Antibody mutations at the surface of archaeal SepF

Let us begin with an arginine. It sat on a strand of our target, the archaeal cell division protein SepF, offering a long, charged side chain among the hydrophobic residues of the site.

The target sequence was: MEKQQEKTIYLKAYPIRSYDDVKRIKDDVSSGNIVIIRFTPLVKKSLDELSKSVDELYKFVMALGGDIARLGEDRIVITPPGIKIYRESGLKY

The starting binder was an antibody Fv: VH: QVQLQQPGAELVKPGASVKMSCKASGYTITDHFMTWVKQRPGQGLEWIGDIYALYDAINYNEKFKSKATLTVDTSSSTAYMQLRSLTSEDSAVYYCARIKLPGLHFRGRMDYWGQGTSVTVSS VL: DIVLTQSPVSLAVSLGQRATISCRASESLESAGHNYLYWYQQKPGQAPKLLIYRASNLQSGIPARFSGSGSRTDFTLTIHPVEADDVATYYCQQSYKSPYTFGGGTKLEIK

Folding the sequences together gives this model.
Amino acid sequence: MEKQQEKTIYLKAYPIRSYDDVKRIKDDVSSGNIVIIRFTPLVKKSLDELSKSVDELYKFVMALGGDIARLGEDRIVITPPGIKIYRESGLKY
Amino acid sequence: QVQLQQPGAELVKPGASVKMSCKASGYTITDHFMTWVKQRPGQGLEWIGDIYALYDAINYNEKFKSKATLTVDTSSSTAYMQLRSLTSEDSAVYYCARIKLPGLHFRGRMDYWGQGTSVTVSS
Amino acid sequence: DIVLTQSPVSLAVSLGQRATISCRASESLESAGHNYLYWYQQKPGQAPKLLIYRASNLQSGIPARFSGSGSRTDFTLTIHPVEADDVATYYCQQSYKSPYTFGGGTKLEIK
Repeated sequence: MEKQQEKTIYLKAYPIRSYDDVKRIKDDVSSGNIVIIRFTPLVKKSLDELSKSVDELYKFVMALGGDIARLGEDRIVITPPGIKIYRESGLKY
Repeated sequence: QVQLQQPGAELVKPGASVKMSCKASGYTITDHFMTWVKQRPGQGLEWIGDIYALYDAINYNEKFKSKATLTVDTSSSTAYMQLRSLTSEDSAVYYCARIKLPGLHFRGRMDYWGQGTSVTVSS
Repeated sequence: DIVLTQSPVSLAVSLGQRATISCRASESLESAGHNYLYWYQQKPGQAPKLLIYRASNLQSGIPARFSGSGSRTDFTLTIHPVEADDVATYYCQQSYKSPYTFGGGTKLEIK
């Protein structure tokens, strides 16, 4: 636990395995943390579930004022307000 | 220039199998889904399934799961569909199409289509 | 499975006039503010060609006389002005939920 005047921002990395994991991701981001999810298990299990999960996370992040992007081939990074994902040449991932 | 090249016609016997190709050029085949669509004369379009070669993620329409097998050979940039146990109901034109994956999303659009392979099952 | 019902089944429109084609989905196609409905043109002996993606976005290389509108369950393809090159069958398609499905098609002819 950090001092109350200091805020620790955690970078939390874990797989998304089902749509049910979306709640945890939202909670972690709402708490001011950066979340990196690996979607390989879910894309192999159910593309429909992954698509629903990503769509919901996108809507959530836009409403929250954070940011969301692909990170490499198999990860998505989601950030709280105040943390932007830098994109060279204006490309969005 | 994106192109999907399919053989024009296949004549096959009932009960046999056929494996048809879809050669992709103008893009990296692992970057997008390849999808397959059936069209019988006088009938609409039916989605068979799609394959994302990067993850070996294959999604079948349940109707076709026992009929079709989708594969990709990334070294030759060629997608394949094998149809098994052919009957006259399998006589159709079969299209491959690229599902473009925009950025973050996994829902895409069939933006480039092959010319179609006409499969005729001799009755 | 999501059923897409197109109307009319066929229509004949004079050159220069407006053609309107409807697609009704058996359930909402909306996710996160986007509607996963697509329009394709197919001429005899040819593969389908993408016109409109996500209900209202014009595909690159498609003339601006094609437009899409609608949301949730009710969608419209509009062609204005109609030209001779537009004689074709038009299909809607959804990618909201597997299995992906197509409408039954609408045949456009010139009066």

Every structure and every effect on binding described here was computed by a predictive model, not measured at the bench. Numbering runs sequentially along each chain; antibody residues are labelled heavy-chain or light-chain, and all others belong to the target.

That arginine was R70. At the start, heavy-chain L104 and F106, in CDR-H3, lay against it, while heavy-chain R107 formed a salt bridge with the target's helical D55. CDR-H2 covered the area around V43, and the light chain reached D48 and D55. Each step mutated the best design so far, which I will call the baseline.

Step 1. The mutation was Y to L at light-chain position 96, and the model predicted a stronger interface. This CDR-L3 tyrosine had no consistent partner, and the leucine only grazed D48, so the contacts hardly explained the gain. The leucine joined the baseline.

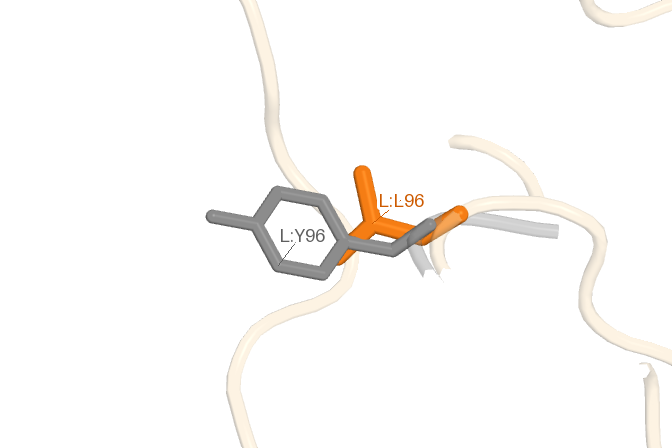
Y to L at light-chain position 96, with no target residue near enough to draw; close-ups show old side chains in gray, new ones in orange and target residues in blue. Throughout, dashed lines are the polar contacts of just the one model drawn; the discussion ignores those that don't recur across predictions.

Step 2. Our calculations indicated that H to F at light-chain position 34 favored complex formation. In CDR-L1, the histidine had made no lasting contact, whereas phenylalanine rested against Y58 and Y93. A nonpolar ring plausibly suited those tyrosines better. Elsewhere, the backbone of heavy-chain L101 gained a hydrogen bond to R70, although heavy-chain D31 came near the similarly charged E73. The mutation was kept.

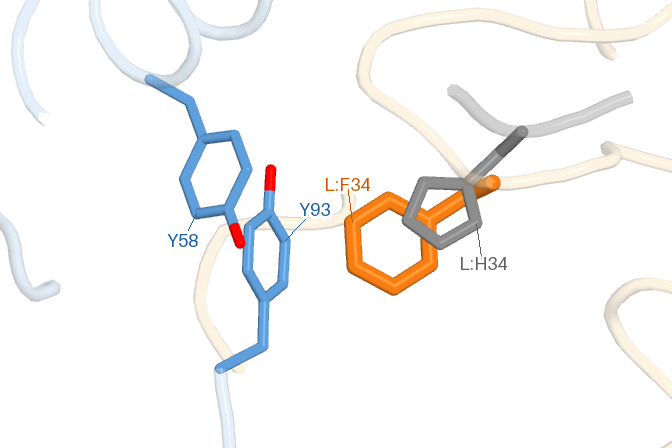
H to F at light-chain position 34, with target Y58 and Y93.

Step 3. Together, F to I at heavy-chain position 106 and F to Y at light-chain position 34 appeared to impair predicted binding severely. Heavy-chain F106 had nestled among F39, L47, L50, V54 and I76, and light-chain F34 against Y58 and Y93. Afterward, the model could not place the antibody reliably. This step could not apportion the blame, and both mutations were dropped.

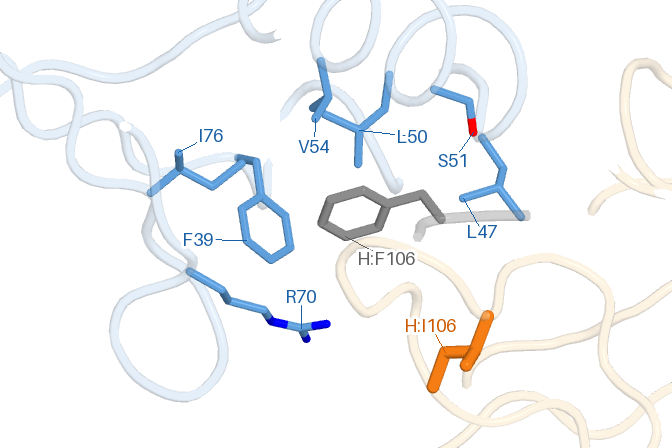
F to I at heavy-chain position 106, laid onto the earlier pose, with target residues including F39, L50 and V54.

Step 4. Next came a binder carrying Y to F at heavy-chain position 55 and H to F at heavy-chain position 105, which outperformed the baseline in predicted binding. The first, in CDR-H2, gave up a hydrogen bond to the backbone of E73, kept F39, T40 and V43, and added D74. The second, in CDR-H3, traded Y93 for Y58. Heavy-chain Y52 also gained contacts with V43 and R70. Less polar rings may have suited these patches, though neither mutation could be credited alone. Both went forward.

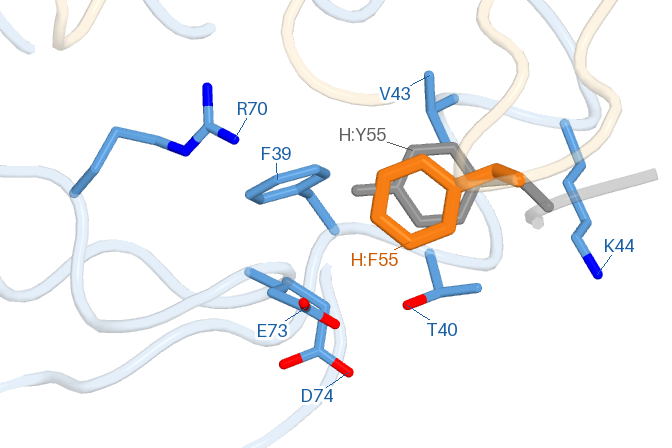
Y to F at heavy-chain position 55, with target residues including F39, V43, E73 and D74.

Step 5. According to the model, R to P at heavy-chain position 107 probably impaired recognition badly. The arginine had lain along S51 and paired with D55; with proline, no trustworthy arrangement emerged. Proline removes the charge and constrains the backbone, and either could have mattered. The baseline stood.

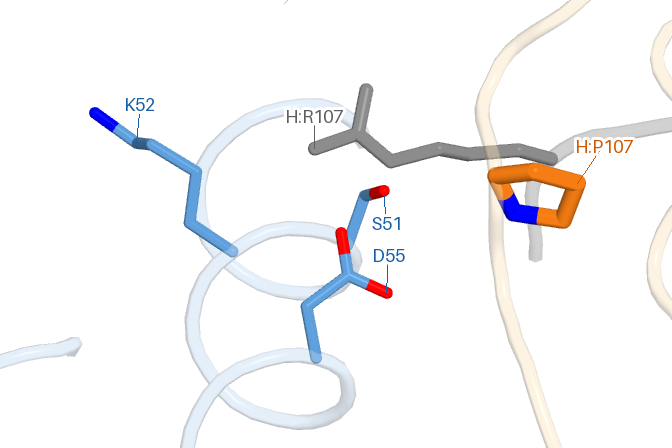
R to P at heavy-chain position 107, with target S51, K52 and D55.

Step 6. There was reason to expect that F to Y at heavy-chain position 105 made binding much weaker. Phenylalanine had leaned on Y58, while tyrosine merely brushed V54, and heavy-chain G103 lost its backbone hydrogen bond to R70. Perhaps there was no comfortable place for a hydroxyl at the ring's tip. Phenylalanine stayed.

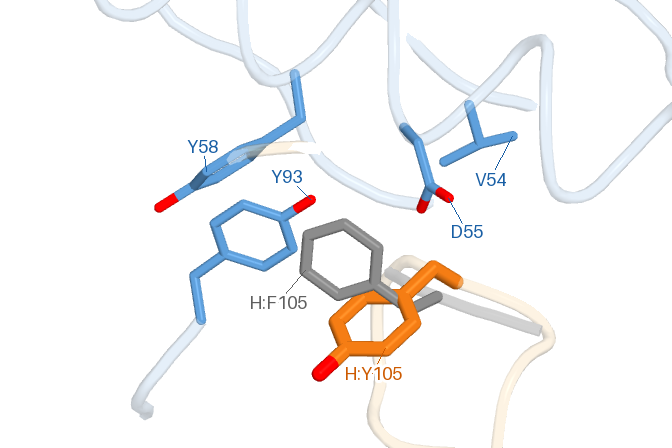
F to Y at heavy-chain position 105, with target V54, D55, Y58 and Y93.

Step 7. The model predicted that F to G at heavy-chain position 106 greatly weakened the interface. The ring had sat against F39, L50, V54 and R70, and without it the complex could not be modelled with confidence. Glycine presumably left that largely hydrophobic pocket empty and loosened the loop. It was discarded.

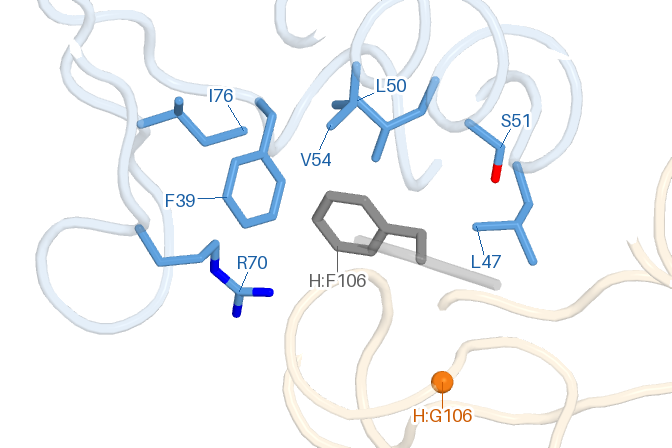
F to G at heavy-chain position 106, laid onto the earlier pose, with target residues including F39, L50, V54 and R70.

Step 8. By our calculations, F to Y at heavy-chain position 106 strongly disfavored complex formation. Tyrosine lost the packing against F39, L50, V54 and R70, and only skimmed L47 and S51. So an aromatic ring was apparently not enough, perhaps because burying an extra hydroxyl there was too costly. The baseline was unchanged.

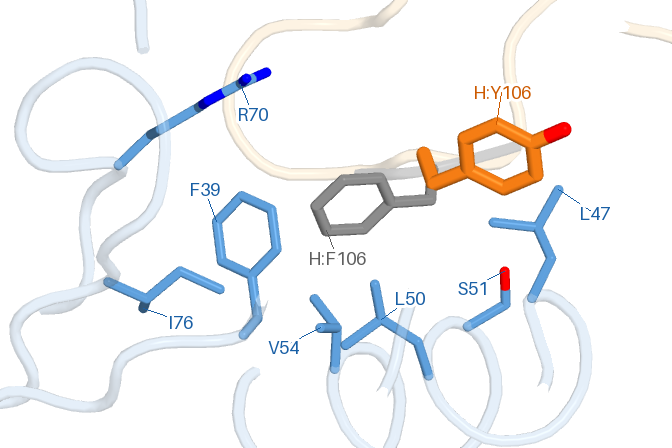
F to Y at heavy-chain position 106, with target residues including F39, L47, S51 and V54.

Step 9. R to Y at heavy-chain position 109 appeared to improve predicted binding. Neither residue at this CDR-H3 position held a steady contact with the target, and heavy-chain Y52 actually lost its contacts with V43 and R70. The contacts therefore left the gain unexplained. Tyrosine entered the baseline.

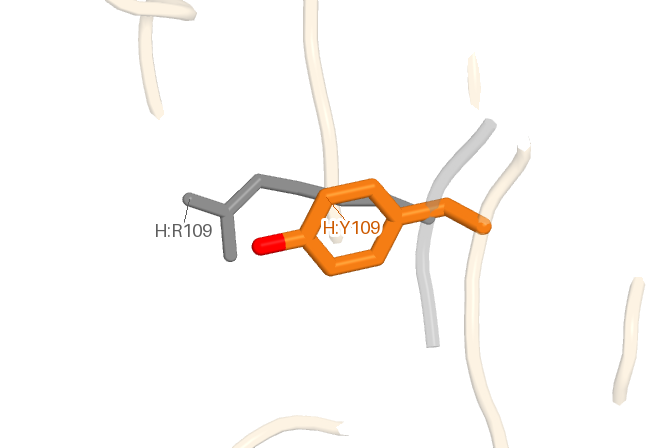
R to Y at heavy-chain position 109, with no target residue near enough to draw.

Step 10. Next came a binder carrying F to N at heavy-chain position 106 and R to T at heavy-chain position 107, which fell far below the baseline in predicted binding. The hydrophobic packing and the salt bridge both disappeared, leaving asparagine just grazing D55 and threonine just grazing S51. The antibody shifted and found other contacts, including light-chain S31 against K52, but these apparently could not compensate. Neither mutation was kept.

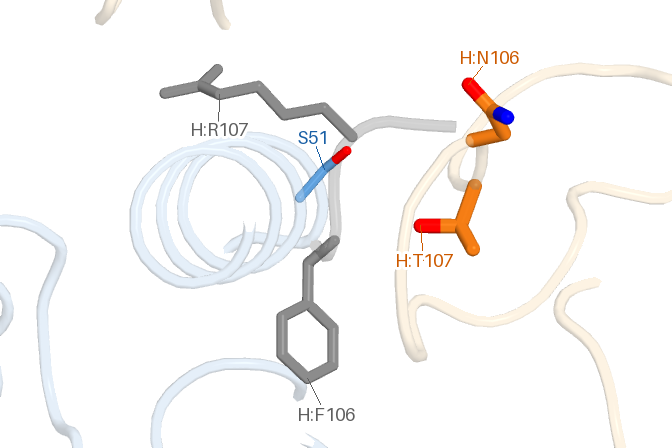
F to N at heavy-chain position 106 and R to T at heavy-chain position 107, with the old binder laid onto the new pose beside target S51.

Step 11. In the model, A to W at heavy-chain position 57 probably impaired recognition severely. This CDR-H2 alanine had touched V43 and K44. Tryptophan reached F39 and V43, but heavy-chain F55 lost those same partners, and heavy-chain N59 lost L47. The bulky ring seemed to have crowded out its neighbors. Alanine remained.

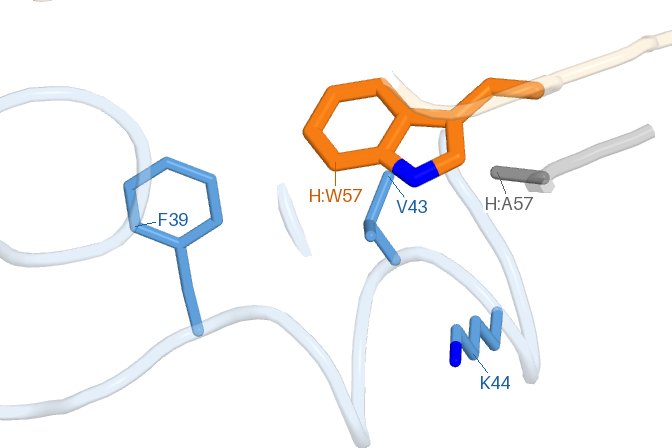
A to W at heavy-chain position 57, with target F39, V43 and K44.

Step 12. F to R at heavy-chain position 55, together with L to G at heavy-chain position 101, was expected to make binding far weaker. The phenylalanine had covered F39, V43 and D74, while the CDR-H3 leucine scarcely reached R70. The variant had no dependable placement. A charge on a partly hydrophobic patch, a floppier loop, or both might have been responsible. The baseline held.

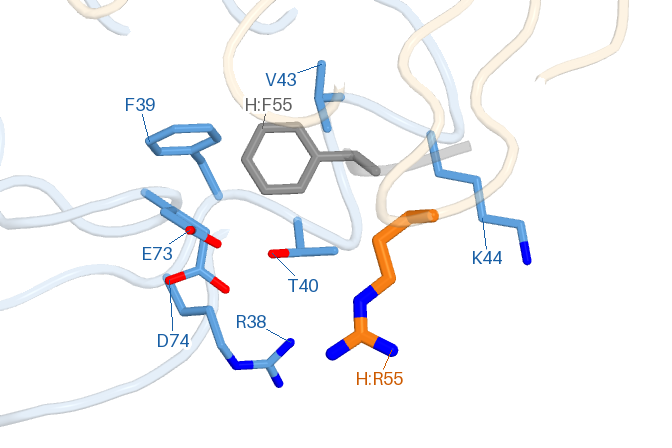
F to R at heavy-chain position 55, with target residues including F39, V43, E73 and D74.

Step 13. For R to S at heavy-chain position 107, the model predicted a much weaker interface. Short, neutral serine lost the salt bridge to D55 and kept only a faint touch on S51. Light-chain Y36 picked up a hydrogen bond to D55, seemingly a poor substitute, while contacts with L47, D48 and K59 were lost elsewhere. Arginine stayed.

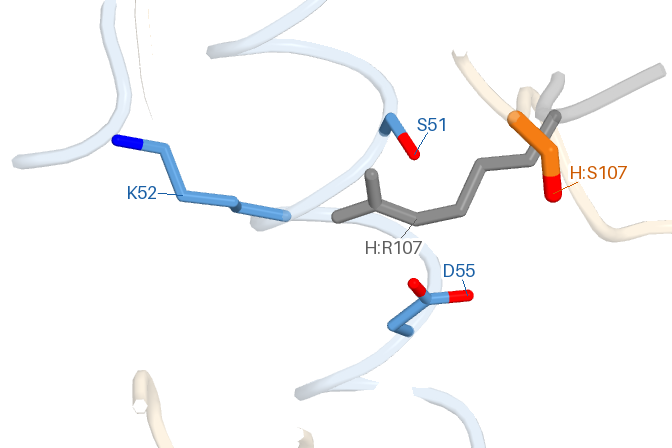
R to S at heavy-chain position 107, with target S51, K52 and D55.

Step 14. Our calculations indicated that R to Y at heavy-chain position 107, with K to M at light-chain position 97, strongly disfavored complex formation. Tyrosine still lay against S51, but offered D55 a hydrogen bond in place of the salt bridge. In CDR-L3, methionine lost the lysine's marginal contact with D48. The result fitted a need for positive charge opposite D55, though either mutation could have contributed. Both were dropped.

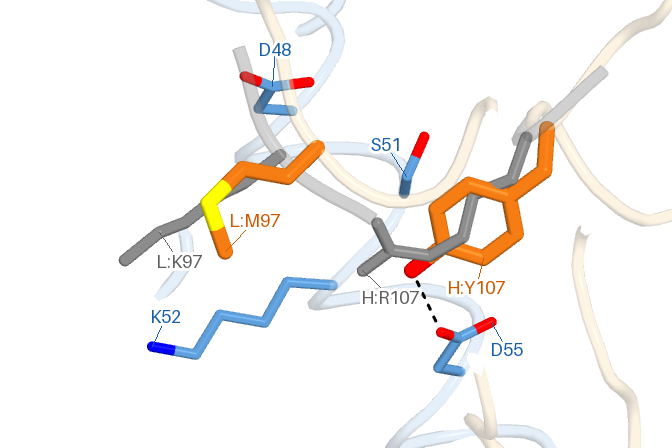
R to Y at heavy-chain position 107 and K to M at light-chain position 97, with target D48, S51, K52 and D55.

Step 15. L to V at heavy-chain position 104, with Y to I at light-chain position 100, appeared to improve predicted binding. Valine kept V54, I68, A69 and I76, let go of Y58, and packed against R70 instead of bonding to it through the backbone. In CDR-L3, isoleucine gave up a hydrogen bond to D48. Meanwhile, heavy-chain F106 gained a backbone hydrogen bond to S51, and light-chain F34 settled against Y58. The smaller side chains may have let their neighbors seat better, but their separate effects were unknown. Both were kept.

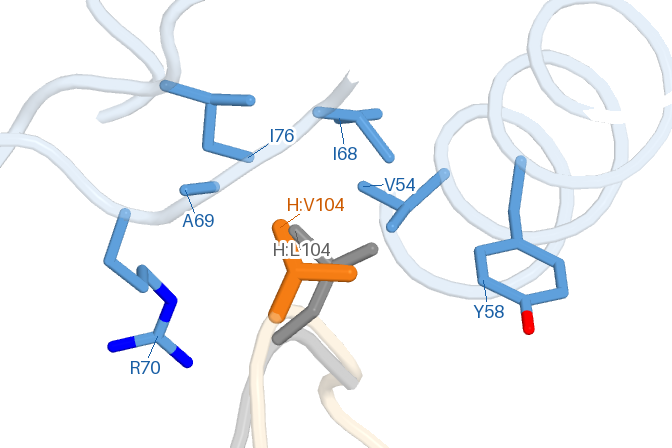
L to V at heavy-chain position 104, with target V54, Y58, I68, A69, R70 and I76.

That design was the best overall, with a confidently modelled interface and far better predicted binding than the start. It carried heavy-chain F55, V104, F105 and Y109, and light-chain F34, L96 and I100.

Its sequence was: VH: QVQLQQPGAELVKPGASVKMSCKASGYTITDHFMTWVKQRPGQGLEWIGDIYALFDAINYNEKFKSKATLTVDTSSSTAYMQLRSLTSEDSAVYYCARIKLPGVFFRGYMDYWGQGTSVTVSS VL: DIVLTQSPVSLAVSLGQRATISCRASESLESAGFNYLYWYQQKPGQAPKLLIYRASNLQSGIPARFSGSGSRTDFTLTIHPVEADDVATYYCQQSLKSPITFGGGTKLEIK

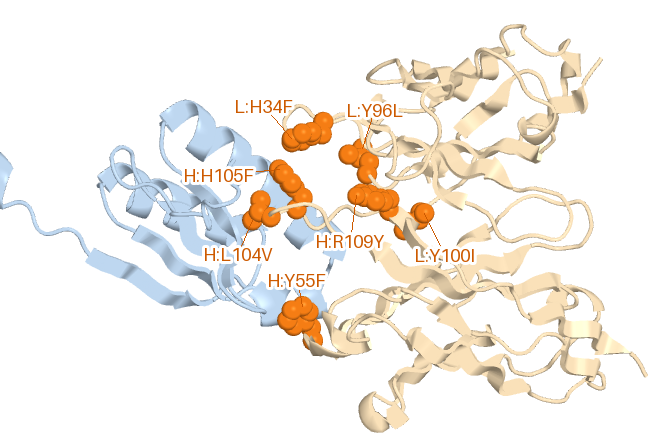
The final complex, with the target pale blue, the binder pale orange and the side chains that differ from the start as orange spheres.

So what did SepF want from a binder? The predictions favored an interface built on CDR-H3: phenylalanine at heavy-chain position 106 among F39, L50 and V54, arginine at heavy-chain position 107 opposite D55, and an aliphatic side chain at heavy-chain position 104 beside I68, R70 and I76. Around that core, they favored phenylalanines at heavy-chain position 105 and light-chain position 34 against Y58, and an aromatic ring at heavy-chain position 55 over F39 and V43, with a small neighbor at heavy-chain position 57. They argued against replacing that neighbor with tryptophan, adding a hydroxyl to heavy-chain F105 or F106, removing the latter's ring, or giving up the salt bridge to D55.